# Side-chain edits in a minibinder against an acyl carrier protein

The target is an acyl carrier protein from Paenibacillaceae, or possibly one domain of it. Its site is a largely hydrophobic helix with adjoining loops, bordered by acidic residues.

Target sequence: MNRMEVLETLKTMIVENLEHTLPDEIHESDRIYEDLGIDSIMVLQLVVYMEEEFHVEVPEEDVDPAVFGTLGSLITFIEQLQAAQTA

The binder has 92 residues and faces the site with helices 1 and 3.

Starting sequence: SNGNLSRRERRALERRKRLYKKFLKRIIDDAFELVEEKVKDEGLKKELRKEAEELEELAKELAKYEVEDIPDELFEKFQGRLEELFRKVREA

All structures and binding outcomes here are computed predictions, with no measurements behind them. Each mutant is built on and compared with the baseline, the best design so far.

## L19P and D30P

In helix 1, binder L19 rests on target V47, V48 and E51, while binder D30 hydrogen-bonds to target S40. With both changed to proline, the binder is predicted to bind more weakly than the baseline. No reliable pose emerges. Proline lacks a backbone amide hydrogen and probably disrupts the helix.

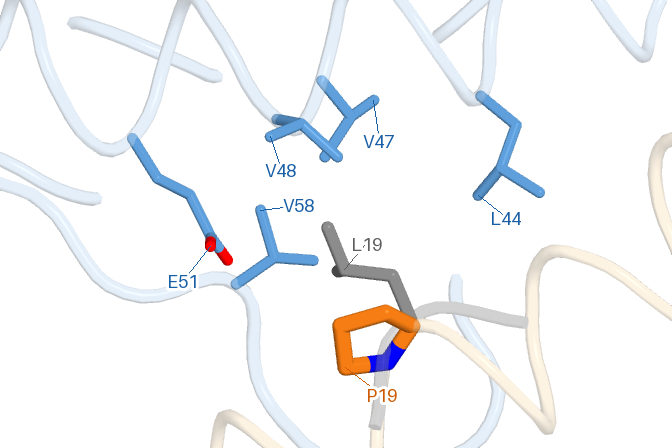
L19P overlaid on the baseline pose, with the old side chain gray, the new one orange and target residues, including V47, V48 and E51, blue. Throughout, dashed lines are the polar contacts of just the one model drawn; only those that persist from model to model count as bonds in the text.

## R90P

Binder R90, in helix 3, forms a salt bridge with target D39. There is reason to expect that R90P weakens binding. The mutant cannot be placed with confidence; losing the charge pair and distorting the helix could both contribute.

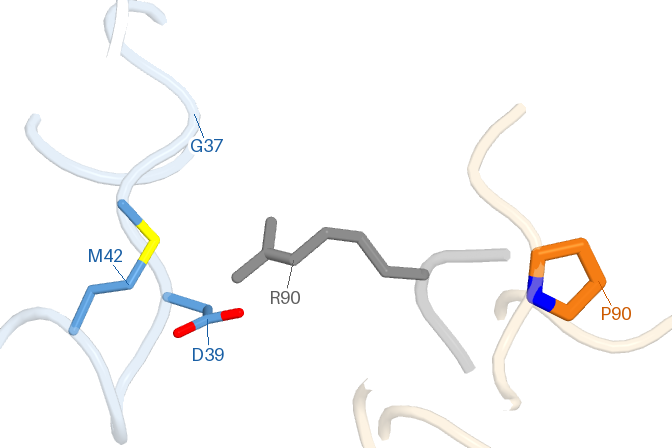
R90P overlaid on the baseline pose, near target G37, D39 and M42.

## R16L

Binder R16, in helix 1, has no lasting target contact. Relative to the baseline, R16L is predicted to bind better, and it is carried forward. The leucine lies against target L44, Q45 and V48, while binder L19 and F23 gain contacts with target V63 and D64, respectively. A nonpolar side chain probably suits this patch better than a charged one.

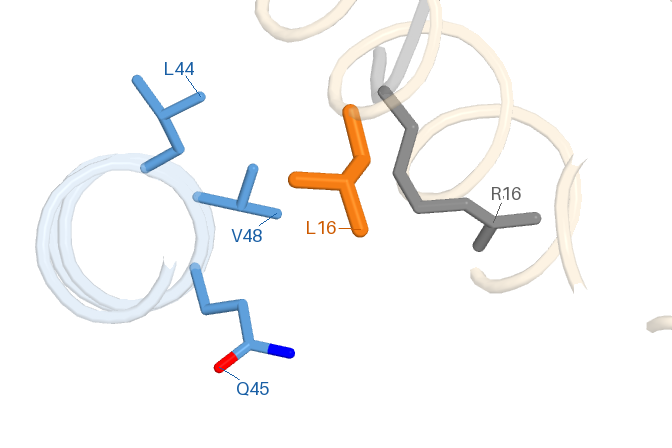
R16L beside target L44, Q45 and V48.

## I27L and D30L

In helix 1, binder I27 touches target I41 and L44, and binder D30 hydrogen-bonds to target S40. If given I27L and D30L, the binder is expected to bind far worse. Its pose is uncertain. A leucine side chain cannot replace the hydrogen bond, although altered branching at position 27 may also matter.

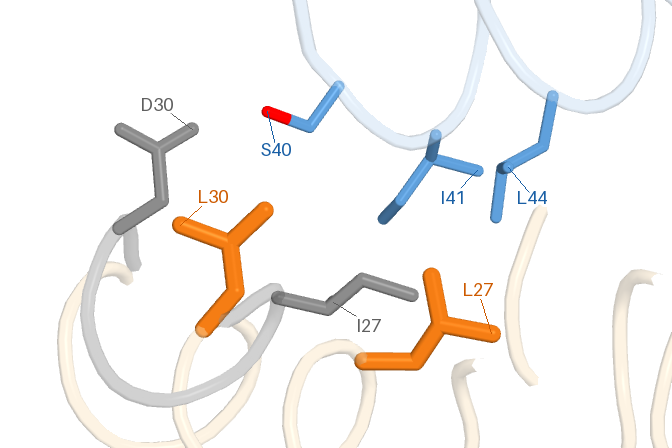
I27L and D30L with target S40, I41 and L44.

## Y20I and L34H

Binder Y20 contacts target I41 and L44, and binder L34, further along helix 1, contacts target Y33. Evaluated together, Y20I and L34H give stronger predicted binding, and both enter the baseline.

Binder I20 retains only target I41, which binder I27 no longer touches. Binder H34 stays against target Y33, where binder K38 now packs too. Less bulk at 20 or more polarity at 34 may help, but their effects are not separated.

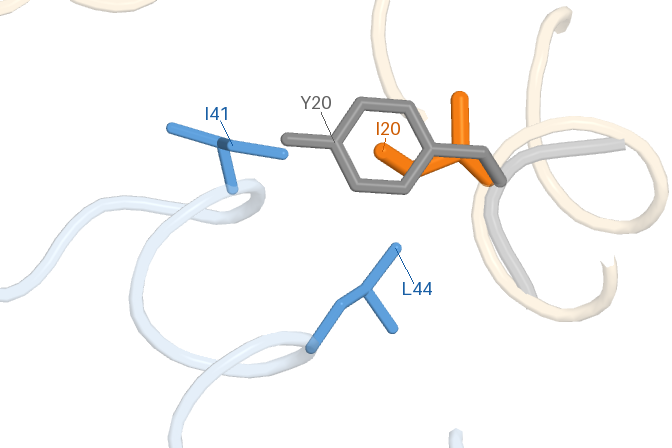
Y20I beside target I41 and L44.

## L19N and I20L

Binder L19 now meets target L44, V47 and E60, and binder I20 meets target I41. There is reason to expect that L19N with I20L makes binding much weaker. No dependable pose is found. A polar amide is plausibly costly against nonpolar surface, though I20L may share responsibility.

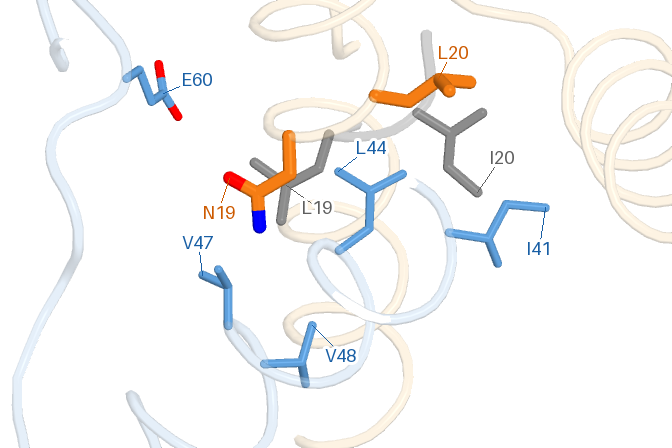
L19N and I20L with target I41, L44, V47, V48 and E60.

## F23N

Binder F23, midway along helix 1, lies on target L44 and V63. Relative to the baseline, F23N is predicted to bind about equally, and it is not adopted. The asparagine only grazes target L44, V63, D64 and P65, while binder D30 gains packing against target S40. The contacts do not readily explain why losing the ring costs so little.

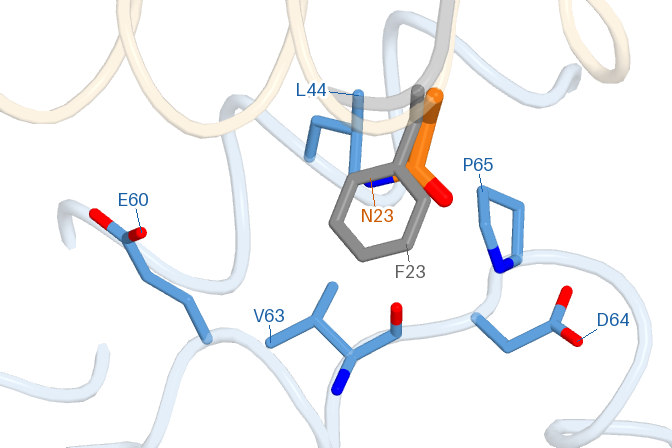
F23N near target L44, V63, D64 and P65.

## L19Q and H34F

Binder L19 contacts target L44, V47 and E60, and binder H34 leans on target Y33. Given L19Q and H34F, the binder is expected to bind far worse. The complex cannot be modelled confidently. Polarity at 19 is again a plausible cause, but the phenylalanine's contribution is unknown.

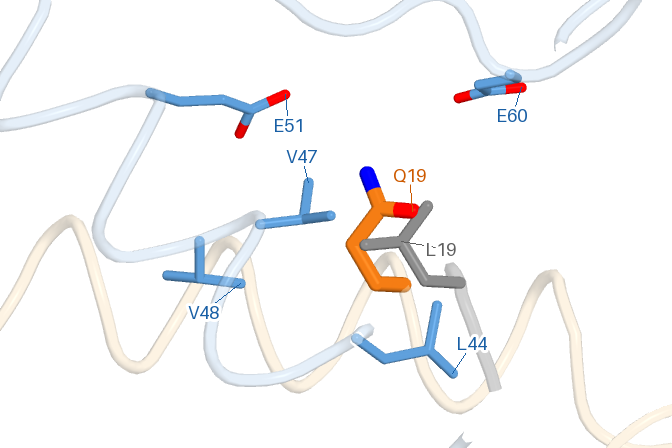
L19Q near target L44, V47, V48, E51 and E60.

## I20M and H34N

Binder I20 and H34 touch target I41 and Y33, respectively. The mutant carrying I20M and H34N is predicted to bind more weakly than the baseline. Methionine reaches target I41 and L44, but asparagine holds no steady contact, and binder R90 loses both its packing against target H20 and its salt bridge with target D39. These losses may outweigh the added reach.

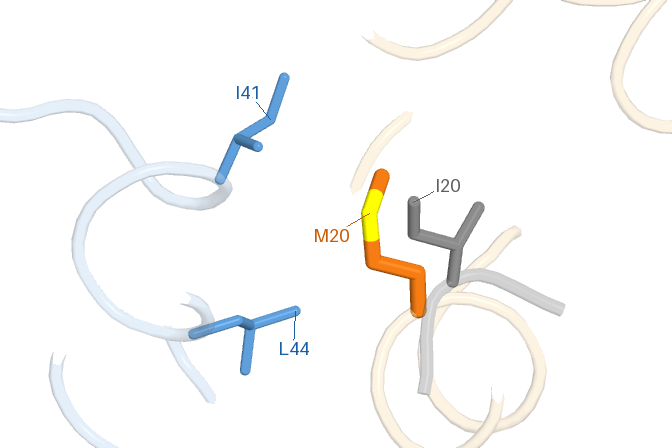
I20M beside target I41 and L44.

## I20F and E83K

Binder I20 sits against target I41, while binder E83, in helix 3, hydrogen-bonds to target Q45. There is reason to expect that I20F with E83K weakens binding. Phenylalanine covers target I41 and L44, lysine merely brushes target I41 and Q45, and binder K38 stops packing against target Y33. The lost hydrogen bond or extra bulk at 20 could be responsible.

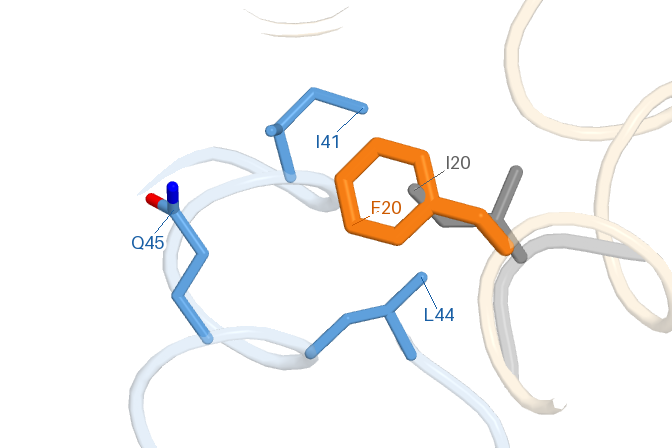
I20F beside target I41, L44 and Q45.

## R15P and R90S

Binder R15, in helix 1, touches target V48, forms salt bridges with target E51 and E60, and hydrogen-bonds to the target V58 backbone. Binder R90 touches target H20 and G37 and pairs with target D39. Relative to the baseline, R15P with R90S is predicted to bind far worse.

The pose shifts, leaving proline on target V48 and serine just reaching target Y33. Binder L19 and K22 gain contacts around target V58, but binder E83 and F86 lose those with target Q45 and I41. Lost salt bridges and helix strain are both likely costs.

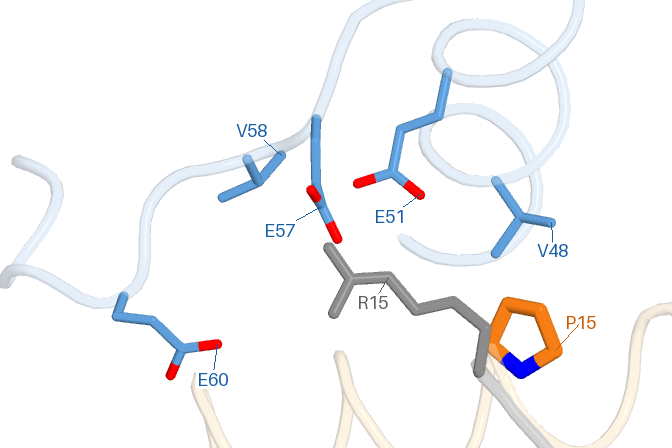
R15P near target V48, E51, V58 and E60.

## L19R

Binder L19 is seated against target L44, V47 and E60. If given L19R, the binder is expected to bind far worse. Arginine touches target L44, V47 and V58, pairs with target E51 and hydrogen-bonds to the target V58 backbone, while binder R15 and R90 lose target V48 and H20, respectively. Burying a charge probably costs more than the new bonds repay, consistent with the other polar edits here.

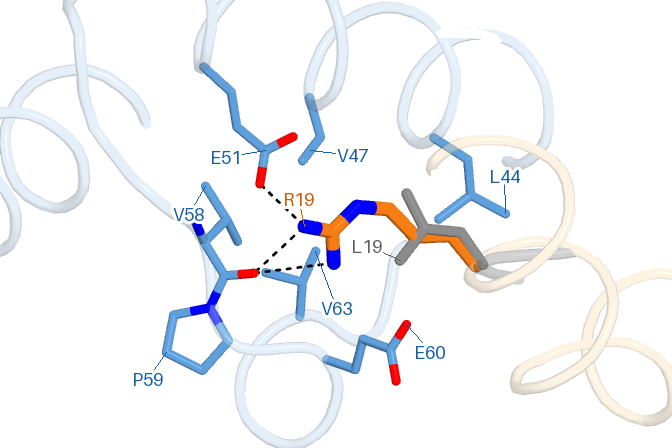
L19R among target L44, V47, E51 and V58.

## R18M and D30A

In this baseline, binder R18 and D30, both in helix 1, only skim target E60 and S40, respectively. Evaluated together, R18M and D30A give much weaker predicted binding.

Neither new residue maintains a contact. Binder Q79 gains target I41, but binder R15, K38 and E83 lose interactions with target E60, Y33 and Q45, respectively. Reduced attraction to the acidic loop may contribute, though such light original contacts leave the size of the effect unexplained.

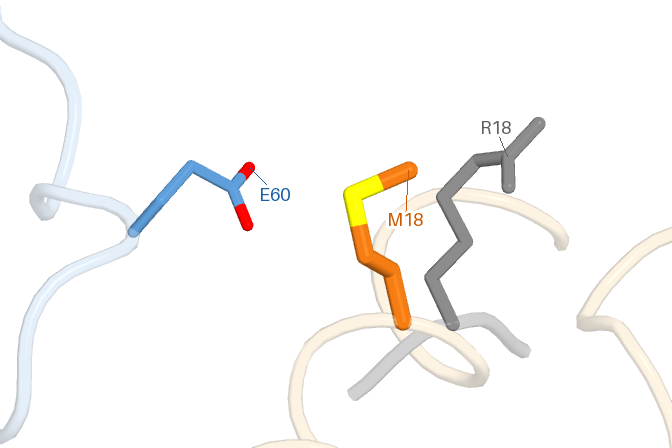
R18M near target E60.

## L16K

Binder L16 lies against target L44 and Q45. There is reason to expect that L16K makes binding much weaker. No trustworthy pose results. Both lysine and the original arginine fare worse than leucine, suggesting that this position favors a hydrophobic side chain over a long, charged one.

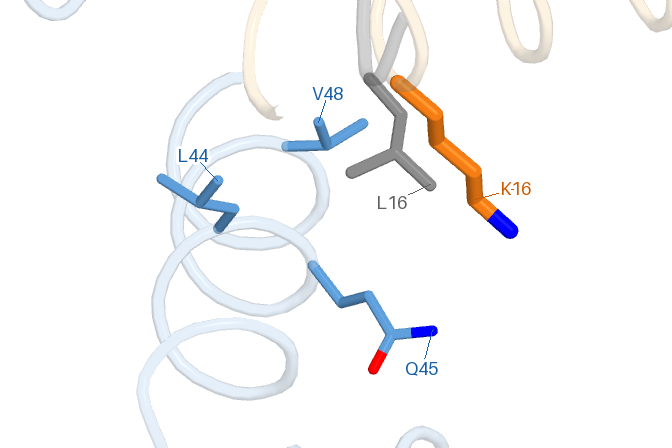
L16K overlaid on the baseline pose, beside target L44, Q45 and V48.

## H34K

Binder H34 rests against target Y33. Relative to the baseline, H34K is predicted to bind about the same, so histidine stays. Lysine keeps the contact, probably because its methylene groups can also lie along the tyrosine ring.

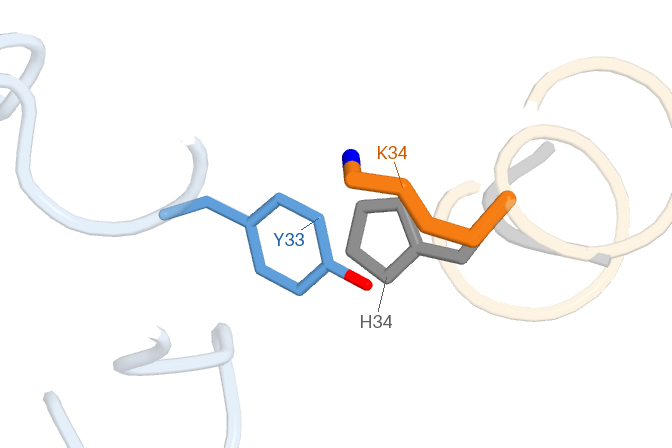
H34K beside target Y33.

## A12R and R26W

In helix 1, binder A12 scarcely reaches target V48 and E52, and binder R26 grazes target D64 and P65. Given A12R and R26W, the binder is expected to bind far better, and both edits are carried forward.

Binder R12 lies along target V48, Y49 and E52, forming a salt bridge with the last. Binder W26 spreads over target S40, V43, L44, P65 and F68. Binder L19 and K22 gain target V58, and the lysine hydrogen-bonds to the target P59 backbone, although contacts with target E60 and H20 are lost. Charge pairing and broad nonpolar burial probably both help.

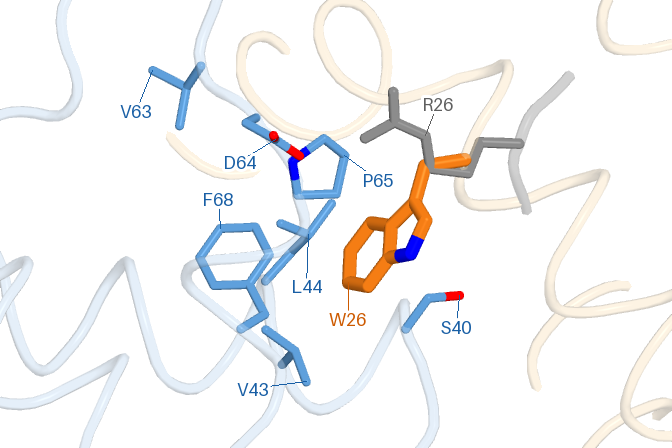
R26W among target S40, V43, L44, P65 and F68.

## F23I and I27V

Binder F23 now contacts target L44, V58, V63 and F68, and binder I27 contacts target L44. The mutant carrying F23I and I27V is predicted to bind much more weakly than the baseline.

Isoleucine keeps only target L44 and V63, and valine just brushes target S40 and L44. Binder L19 and K22 lose their contacts at target V58 and P59, while binder R15 and R18 pair with target E60. The smaller side chains may together underfill the interface.

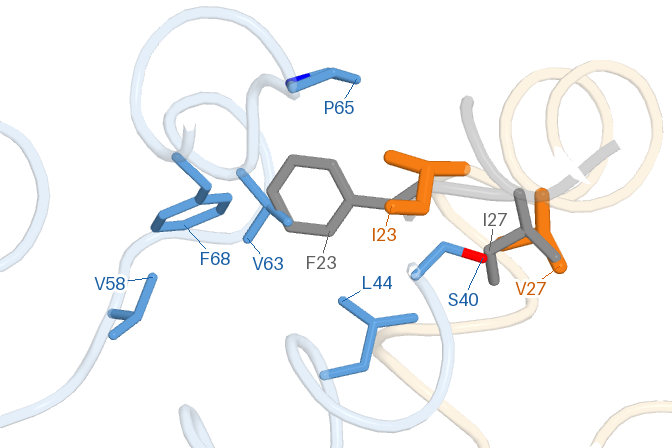
F23I and I27V with target S40, L44, V58, V63 and F68.

## F23D

The ring of binder F23 sits among target L44, V58, V63 and F68. There is reason to expect that F23D weakens binding. Aspartate hardly reaches target L44, and the same contacts at target V58 and P59 disappear as binder K22 gains target E60.

A short carboxylate probably suits this nonpolar surface poorly. Since F23N is tolerated in an earlier baseline, the cost may reflect charge, or a greater role for the ring once binder W26 is present.

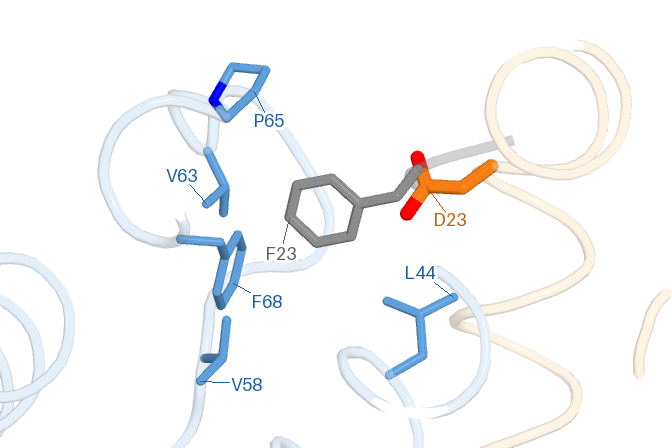
F23D near target L44, V58, V63 and F68.

## W26L

Binder W26 covers target S40, V43, L44, P65 and F68. Relative to the baseline, W26L is predicted to bind far worse. Leucine only skims target S40. Binder R12 loses packing against target E52, and binder L19 and K22 lose target V58, while binder R15 and R18 engage target E60. This single edit isolates tryptophan's importance and suggests that hydrophobicity without its broad ring is insufficient.

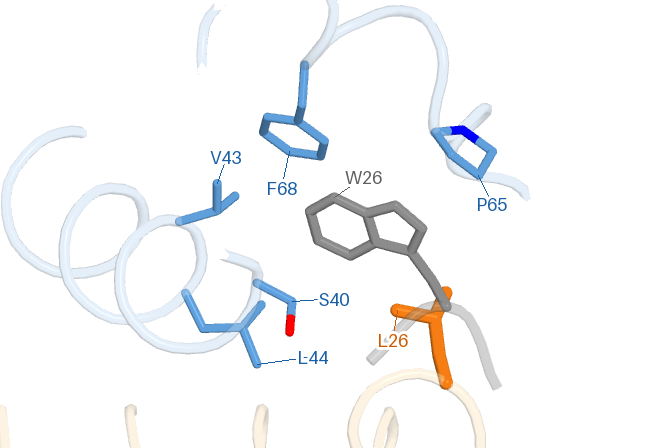
W26L among target S40, V43, L44, P65 and F68.

## A12R, R16L, Y20I, R26W and L34H together

The best design overall carries these five edits. It is predicted to bind far better than the start, with a confidently modelled interface.

Final sequence: SNGNLSRRERRRLERLKRLIKKFLKWIIDDAFEHVEEKVKDEGLKKELRKEAEELEELAKELAKYEVEDIPDELFEKFQGRLEELFRKVREA

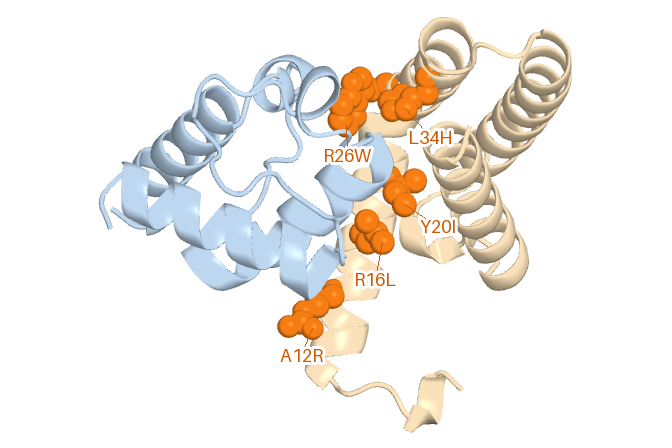
The final complex, with the target pale blue, the binder pale orange and side chains that differ from the start as orange spheres.

## What the target wants

The predictions favor a hydrophobic face on binder helix 1, centered on target L44. The clearest preferences are leucine at binder positions 16 and 19, and tryptophan at 26, reaching toward target P65 and F68. Binder F23 fits alongside, although asparagine is tolerated there before tryptophan is introduced. Binder I27 adds cover for target L44, and binder I20, L82 and F86 surround target I41.

Around this core, the favored design places binder R8 and R12 against target E52, binder R15 against target E51, and binder R90 against target D39. Binder K22 hydrogen-bonds to the target's loop backbone, binder D30 to target S40, and binder E83 to target Q45, though none of these three is edited alone. Histidine or lysine serves at binder position 34, beside target Y33.

The predictions disfavor proline in the contacting helices, positive charge at 16, polar or charged side chains at 19, aspartate at 23 and a smaller side chain at 26. Added polar bonds do not appear to compensate for placing a charge in the hydrophobic core.